The target was a HAD family hydrolase from Euryarchaeota, possibly a single domain of it.

Target sequence: MRPAIFFDLTHTLLEKVNGQYYLYSDALETLKALRERGYRLGVISNLSEEVTVDEVHSFLEECRIASFIDPHLIVLSSEHPENIKKPDKRIFDRALEKSGLVKAENKAIFVTEEHEHILAARSYGWRAILKRNWGECQPEDGECVLSLTGLLILL

Starting nanobody, numbered sequentially along the chain: QVQLQESGGGLVQAGGSLRLSCAASGTIGSIINMGWYRQAPGKEREFVAAITEGGIPDYADSVKGRFTISRDNAKNTVYLQMNSLKPEDTAVYYCAVAVRHRGTGLARLYWGQGTQVTVSS

In silico complex, binder last:
Amino acid sequence: MRPAIFFDLTHTLLEKVNGQYYLYSDALETLKALRERGYRLGVISNLSEEVTVDEVHSFLEECRIASFIDPHLIVLSSEHPENIKKPDKRIFDRALEKSGLVKAENKAIFVTEEHEHILAARSYGWRAILKRNWGECQPEDGECVLSLTGLLILL
Amino acid sequence: QVQLQESGGGLVQAGGSLRLSCAASGTIGSIINMGWYRQAPGKEREFVAAITEGGIPDYADSVKGRFTISRDNAKNTVYLQMNSLKPEDTAVYYCAVAVRHRGTGLARLYWGQGTQVTVSS
């Protein structure tokens, strides 16, 4: 089974500037390079109940990253009647199901800036990489990058 | 503790070539991937190139076709061959190395101090 990398959206792949969302400047080159290395790329995102997978996919097309993201690996809180959100284990379990994995181990990777979600994913047996948008990586962060391109060196 | 020793920077005329080297030393684990970033005055540090443990390279679009990254795993050294240099390549170039720590199994990024490359017209 090919390894899968799941990204958070806001403050990880995207940033909000003046009410509008833009890709981080290194997102496209990073996603392209990771896909060329054989990673499957997905998303785990907390969204409102009204947002569908198709709407998220359309948004990723507007950002020009849809061709790198496997639409089967888009995992949204809005997909479930219970609106299950990160850091709940069940949204991570859903990501494993969609990726065809039994255990995360070194084959399911989660990338986010949110410290609470990193700690939770690690407690569930995931490899989780913290993206710091400010400052420097600290020893207690575990695996950590300062930019998305850092994944090209870390992975 | 990991130490990175960069060399090979300097002043060169446009169209010229330089070769950067970065040797990694330390007793903390195994080296994974290696790469180069650069930072021009007043700009943010930008990705230049990376090379995997198995030798698979990635390049920023701005340098593709002109720069070649390579590594010598026996010497724990990464190289950047820079051909057809342009004034816009002027920057401090930083080595970046990921090391998987023997005790924890966690990977960590390490950075060099940087070497100046100046390309004159």

All structures and binding effects here are model predictions, and experiments might show otherwise.

Trial 1 applied D58->Y/A107->T to the starting binder. In CDR2, D58 lay against target A33 and formed a salt bridge with R37, close to the like-charged E36. In CDR3, A107 touched target L154 and made a backbone hydrogen bond to E143. With these changes, the binder ended up binding better in the prediction and became the incumbent. Y58 rested on target R37, while T107 kept only the L154 contact. Binder E44 gained a hydrogen bond to target S25, and binder D61 a salt bridge to target K32, though it also neared E36. Binder N33 and Y37 lost some hydrogen bonds. Removing the repulsion at position 58 may have helped, but neither change was tested alone.

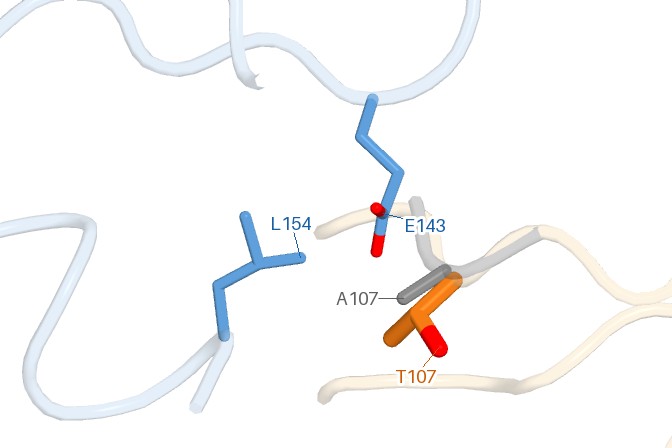
A107->T beside target E143 and L154, with the old side chain gray, the new one orange and target residues blue. These views use one predicted model apiece and draw its polar contacts as dashes; the text follows the consensus of the predictions, so the two can differ.

Trial 2 made Y58->N/T107->W/R108->K/L109->F. Y58 had rested on target R37 and T107 on L154, R108 had grazed P139, and L109 had nestled against G150, I153 and L154. Under this variant, the predicted interaction was strongly disfavoured. No reliable binding arrangement emerged, perhaps because two large rings crowded the helix carrying target L154.

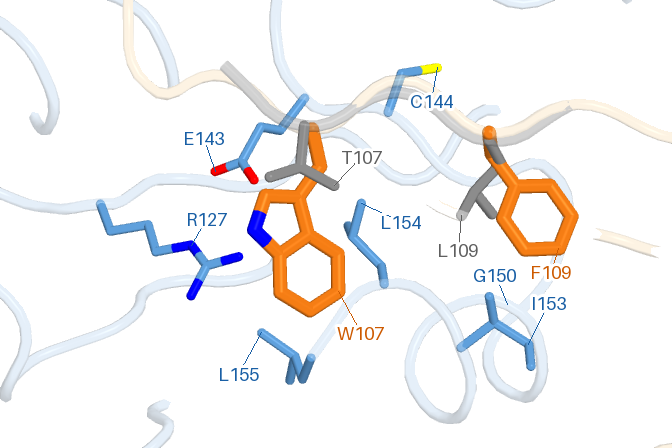
L109->F and T107->W on the incumbent's pose, near target E143, G150, I153 and L154.

Trial 3 combined V97->Y/L109->S in CDR3. V97 had no consistent partner, whereas L109 covered target G150, I153 and L154. The pair greatly weakened predicted binding, and the model could not place the binder with confidence. Serine was probably too small and polar for that hydrophobic patch, although the bulky Y97 may have contributed.

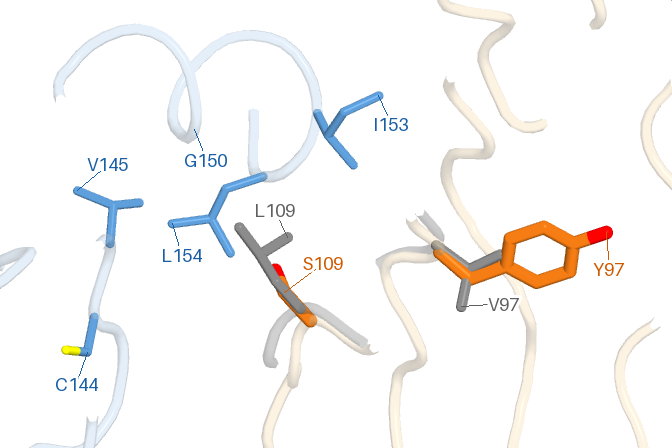
L109->S and V97->Y on the incumbent's pose, near target V145, G150, I153 and L154.

Trial 4 introduced N33->F/Y58->Q/A96->P/V97->Q. N33, in CDR1, hydrogen-bonded to the backbone of target I153 and L155. Both it and A96 leaned on I153, Y58 met R37, and V97 had no regular contact. These changes probably left the binder holding the target far less tightly. Its placement became uncertain. Phenylalanine cannot make asparagine's side-chain hydrogen bonds, and proline may have distorted the strand leading into CDR3.

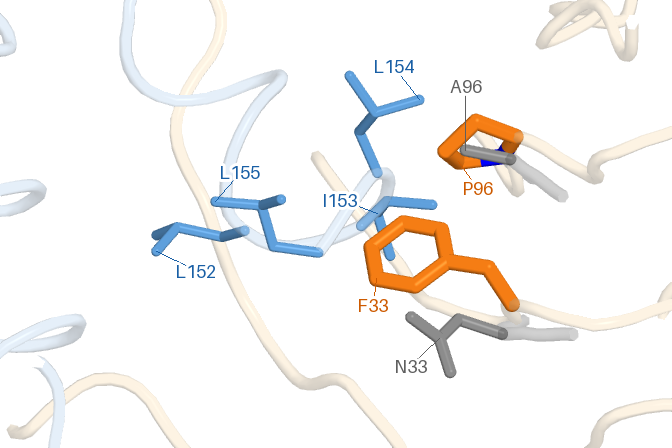
N33->F and A96->P on the incumbent's pose, beside target residues L152 to L155.

Trial 5 tested N33->G/Y58->L/R108->L/L109->F. N33 bonded to the target's C-terminal backbone, Y58 lay on R37, R108 brushed P139, and L109 sat against G150, I153 and L154. The binder ended up binding much worse in the model, with no trustworthy arrangement. Losing the asparagine's bonds and forcing a ring into position 109 were both plausible causes.

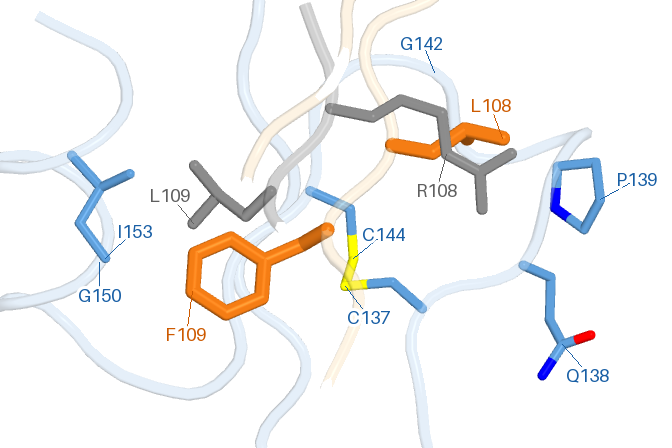
L109->F and R108->L near target P139, G142, G150 and I153.

Trial 6 made G35->S/Y58->G/T107->L/L109->A. G35, in CDR1, just reached target I153, Y58 touched R37, and T107 and L109 shared L154, with L109 also covering G150 and I153. The modelled interaction was heavily disfavoured under this variant. No dependable complex formed. Alanine likely left the hydrophobic patch underfilled, though the other changes could also have mattered.

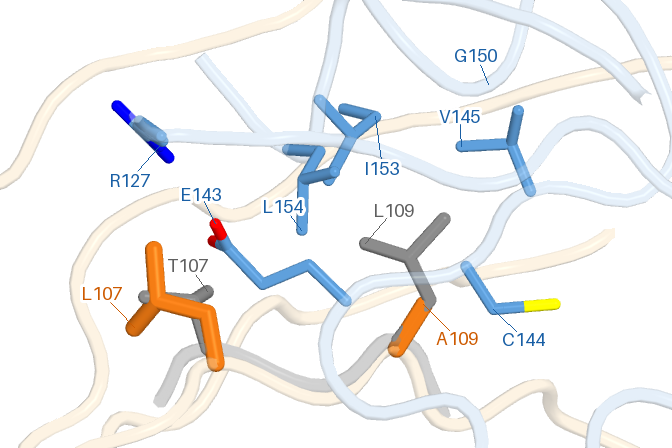
L109->A and T107->L on the incumbent's pose, near target E143, G150, I153 and L154.

Trial 7 applied A98->G/R108->Y/L109->I in CDR3. A98 lightly touched target I153 and L154, R108 skimmed P139, and L109 pressed on G150, I153 and L154. The combination strengthened predicted binding and became the incumbent. I109 kept all three contacts, Y108 settled on target G142, and G98 grazed only I153. Binder N33 and Y37 regained their original hydrogen bonds while giving up some other contacts. Glycine leaves its backbone exposed, which may have suited the flat tyrosine ring, but the credit could not be divided.

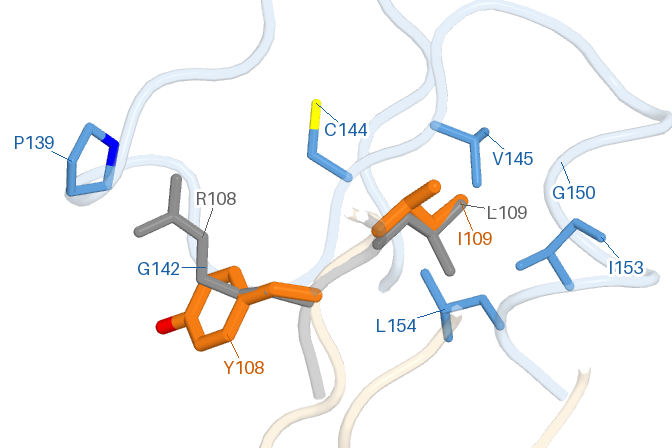
L109->I and R108->Y near target P139, G142, G150, I153 and L154.

Trial 8 combined N33->F/G35->L/A50->I. N33 bonded to the backbone of target L152 and L155, G35 brushed I153, and A50, in CDR2, grazed L152 and I153. The changes probably left the binder attached far less tightly. It was modelled in a different position, with F33 on target V17 and Y22, L35 on V17, and I50 just reaching V17 and N18. Three larger side chains likely left no room for the target's C-terminal helix.

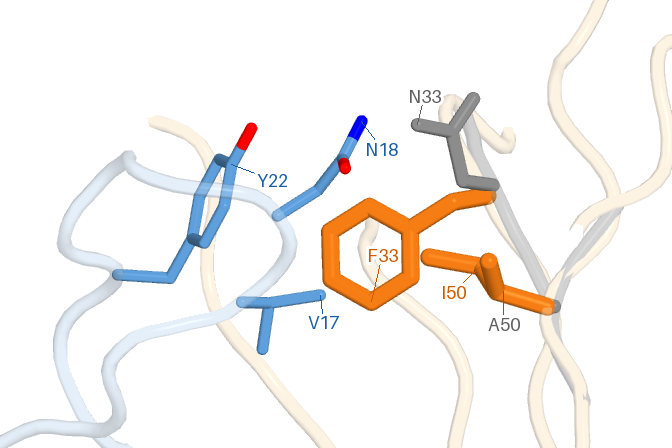
N33->F and A50->I beside target V17, N18 and Y22, with the incumbent laid onto the variant's pose.

Trial 9 introduced I32->T/A50->V/L106->M/Y108->L. I32, in CDR1, skimmed target L154, A50 skimmed L152 and I153, L106 lay on E143, and Y108 lay on G142. The binder ended up with much worse predicted binding. Yet V50 pressed more closely on target L152 and I153, M106 covered G142 and E143, and T32 grazed I153. L108 made only light contact with target G142, E143 and L154. The contacts did not explain so large a loss.

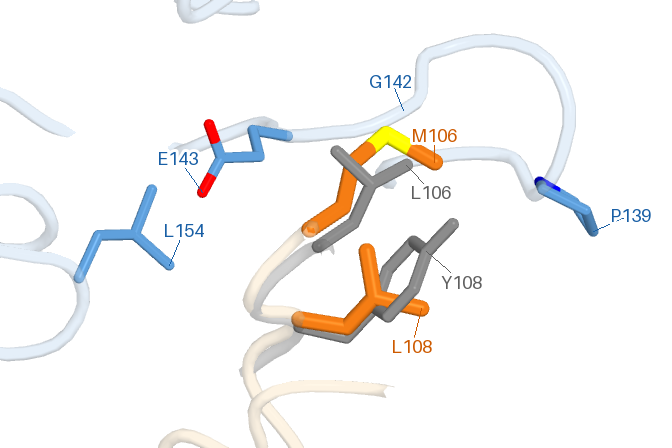
L106->M and Y108->L near target P139, G142, E143 and L154.

Trial 10 tested I28->S/H101->R/G103->D/T107->A. Only T107 regularly met the target, touching L154 and bonding through its backbone to E143. Under this variant the predicted interaction was essentially unaffected, and the incumbent stayed. A107 kept the bond but lost L154, while the other three positions remained out of steady contact. Binder L106 replaced Y108 against target G142. A backbone bond needs no particular side chain, which may explain the tolerance at 107.

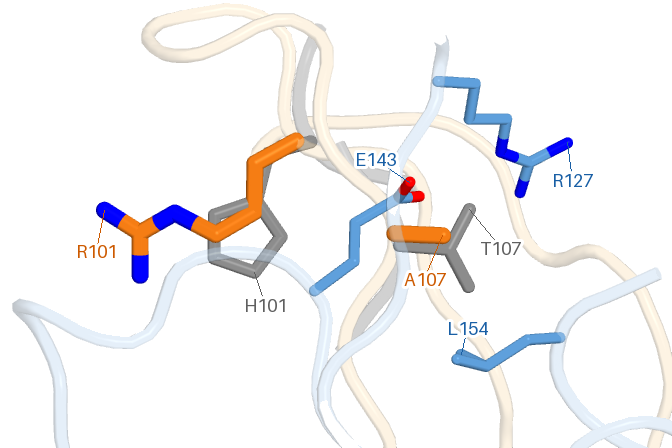
T107->A and H101->R, with target R127, E143 and L154.

Trial 11 made G35->V/A96->P/I109->L. All three residues touched target I153, G35 only faintly, and I109 also met G150 and L154. The set sharply weakened predicted binding, leaving no credible placement. Leucine had served at 109 in earlier incumbents, so added bulk at 35 or proline at 96 was the likelier cause.

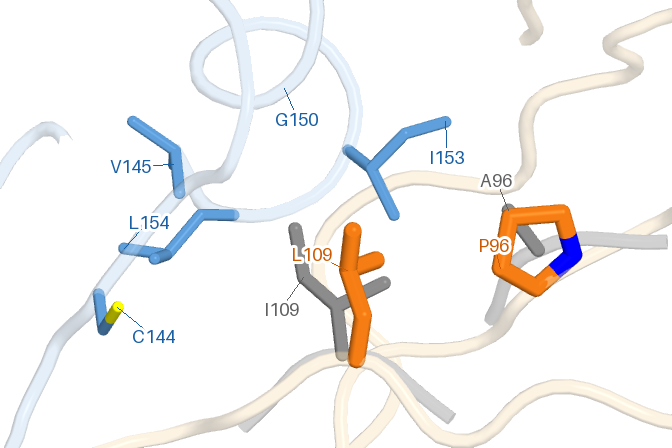
I109->L and A96->P on the incumbent's pose, near target G150, I153 and L154.

Trial 12 applied Y58->N/Y108->Q. Y58 lay across target A33 and R37, and Y108 on G142. The pair probably left the binder holding on about as tightly, so the incumbent remained. N58 kept target A33 and hydrogen-bonded to R37, while Q108 only brushed G142 and L154. Binder N33 lost its bond to target L155. Neither ring appeared essential, perhaps because the new hydrogen bond offset lost packing.

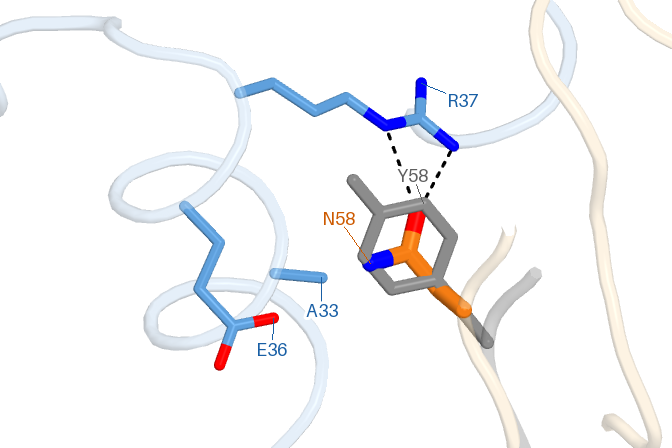
Y58->N beside target A33, E36 and R37.

Trial 13 combined N33->D/A96->S/L106->I/Y108->S. N33 bonded to the backbone of target L152 and L155, A96 touched I153, L106 touched E143, and Y108 touched G142. The binder ended up far worse in predicted binding, without a convincing arrangement. Aspartate cannot donate side-chain hydrogen bonds to backbone carbonyls as asparagine can, which offered one possible reason among four changes.

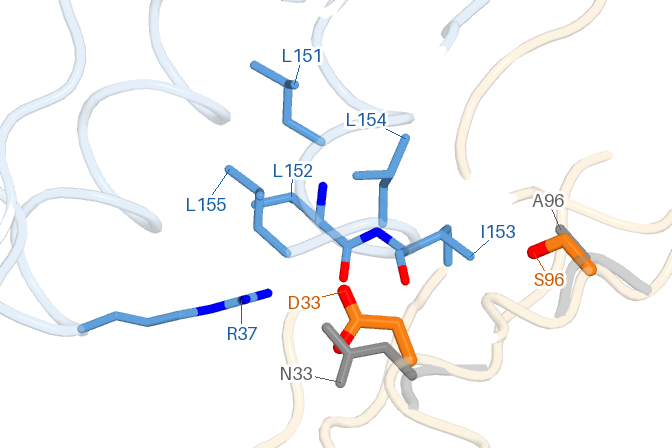
N33->D and A96->S on the incumbent's pose, near target R37 and L151 to L155.

Trial 14 introduced T52->L/A96->L/Y108->M. T52, in CDR2, grazed target R37, A96 sat against I153, and Y108 against G142. Under this variant the computed interaction was strongly disfavoured, and the binder's position was unresolved. Since 108 had accepted varied residues, suspicion fell on the leucines, especially at 96, where I153 may allow little besides alanine.

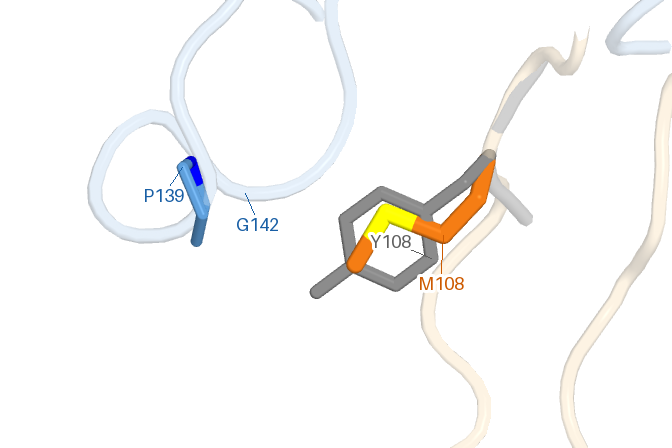
Y108->M on the incumbent's pose, beside target P139 and G142.

Trial 15 tested Y58->L/V97->A. Y58 covered target A33 and R37, and V97 faintly touched I153. The pair left predicted binding roughly as it was, and the incumbent stood. L58 kept target A33 and exchanged R37 for L152, while A97 still grazed I153. One nonpolar contact seemingly compensated for another.

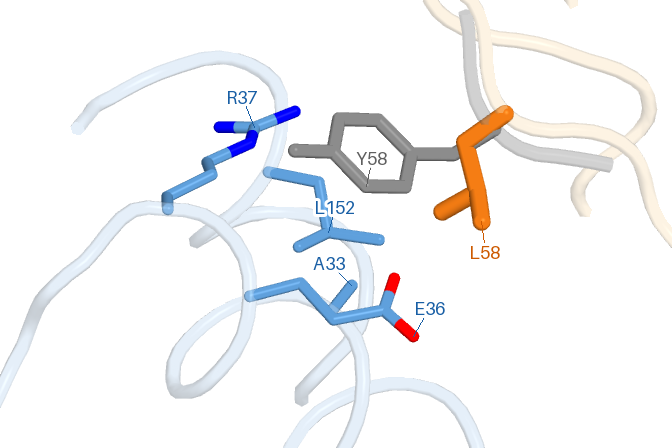
Y58->L near target A33, E36, R37 and L152.

Trial 16 made M34->Y/Y58->W/T107->A/I109->D. M34, in CDR1, skimmed target I153, Y58 lay on A33 and R37, T107 met E143 and L154, and I109 covered G150, I153 and L154. The changes probably left the binder gripping the target far less tightly. No reliable complex was found. Burying aspartate against hydrophobic residues was likely costly, and tyrosine at the normally inward-facing position 34 may have strained the fold.

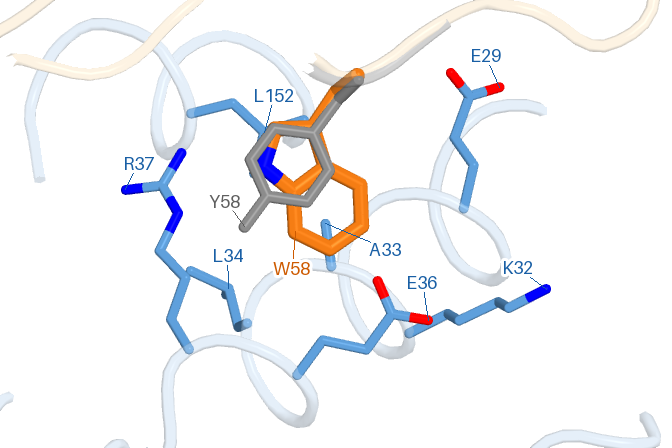
Y58->W on the incumbent's pose, near target A33, E36, R37 and L152.

Trial 17 applied V99->I/H101->D/G103->S/Y108->F in CDR3. Y108 rested on target G142, and the others had no lasting contact. The binder ended up binding better in the prediction and became the incumbent. F108 stayed on target G142, suggesting that the hydroxyl was dispensable, and the other three still lacked steady partners. The contacts did not account for the gain.

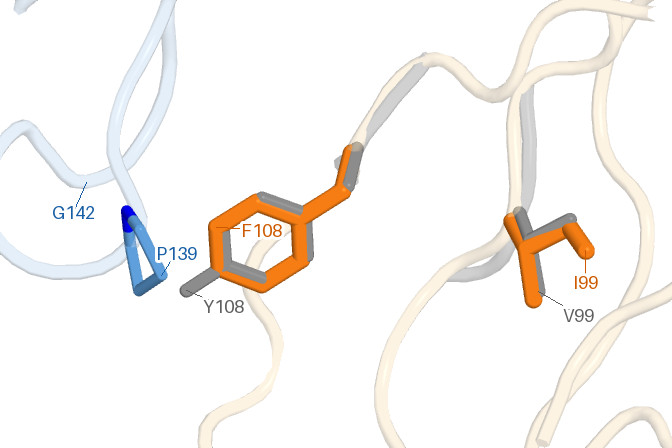
Y108->F and V99->I, with target P139 and G142.

The best design carried forward the changes of trials 1, 7 and 17. It was predicted to bind far better than the start, with a confidently modelled interface.

Final sequence: QVQLQESGGGLVQAGGSLRLSCAASGTIGSIINMGWYRQAPGKEREFVAAITEGGIPYYADSVKGRFTISRDNAKNTVYLQMNSLKPEDTAVYYCAVGIRDRSTGLTFIYWGQGTQVTVSS

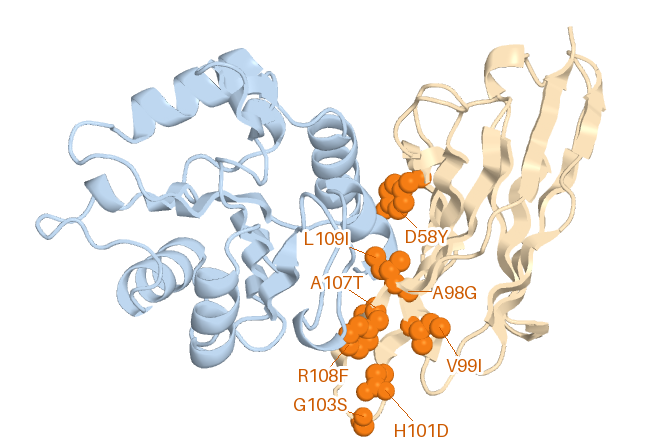
The final complex, with the target pale blue, the binder pale orange and side chains differing from the start as orange spheres.

The predictions favoured a binder that enclosed the target's C-terminal helix. Leucine or isoleucine at binder 109 covered target G150, I153 and L154, and asparagine at 33 bonded to the backbone of target L152 and L155. Framework Y37 hydrogen-bonded to target T149 and G150, and F47 lay on T149 and L152, though neither was varied. Small residues at binder 35, 50 and 96 appeared to leave the helix room.

The edges were more permissive. Binder 58 accepted tyrosine, asparagine or leucine beside target A33, and 107 accepted threonine or alanine while bonding to target E143. An aromatic ring at 108, over target G142, featured in two predicted gains, although glutamine was tolerated.

The predictions argued against replacing binder N33, G35 or A96, and against a small, charged or aromatic residue at 109. Every such variant fared far worse, though always with other changes alongside.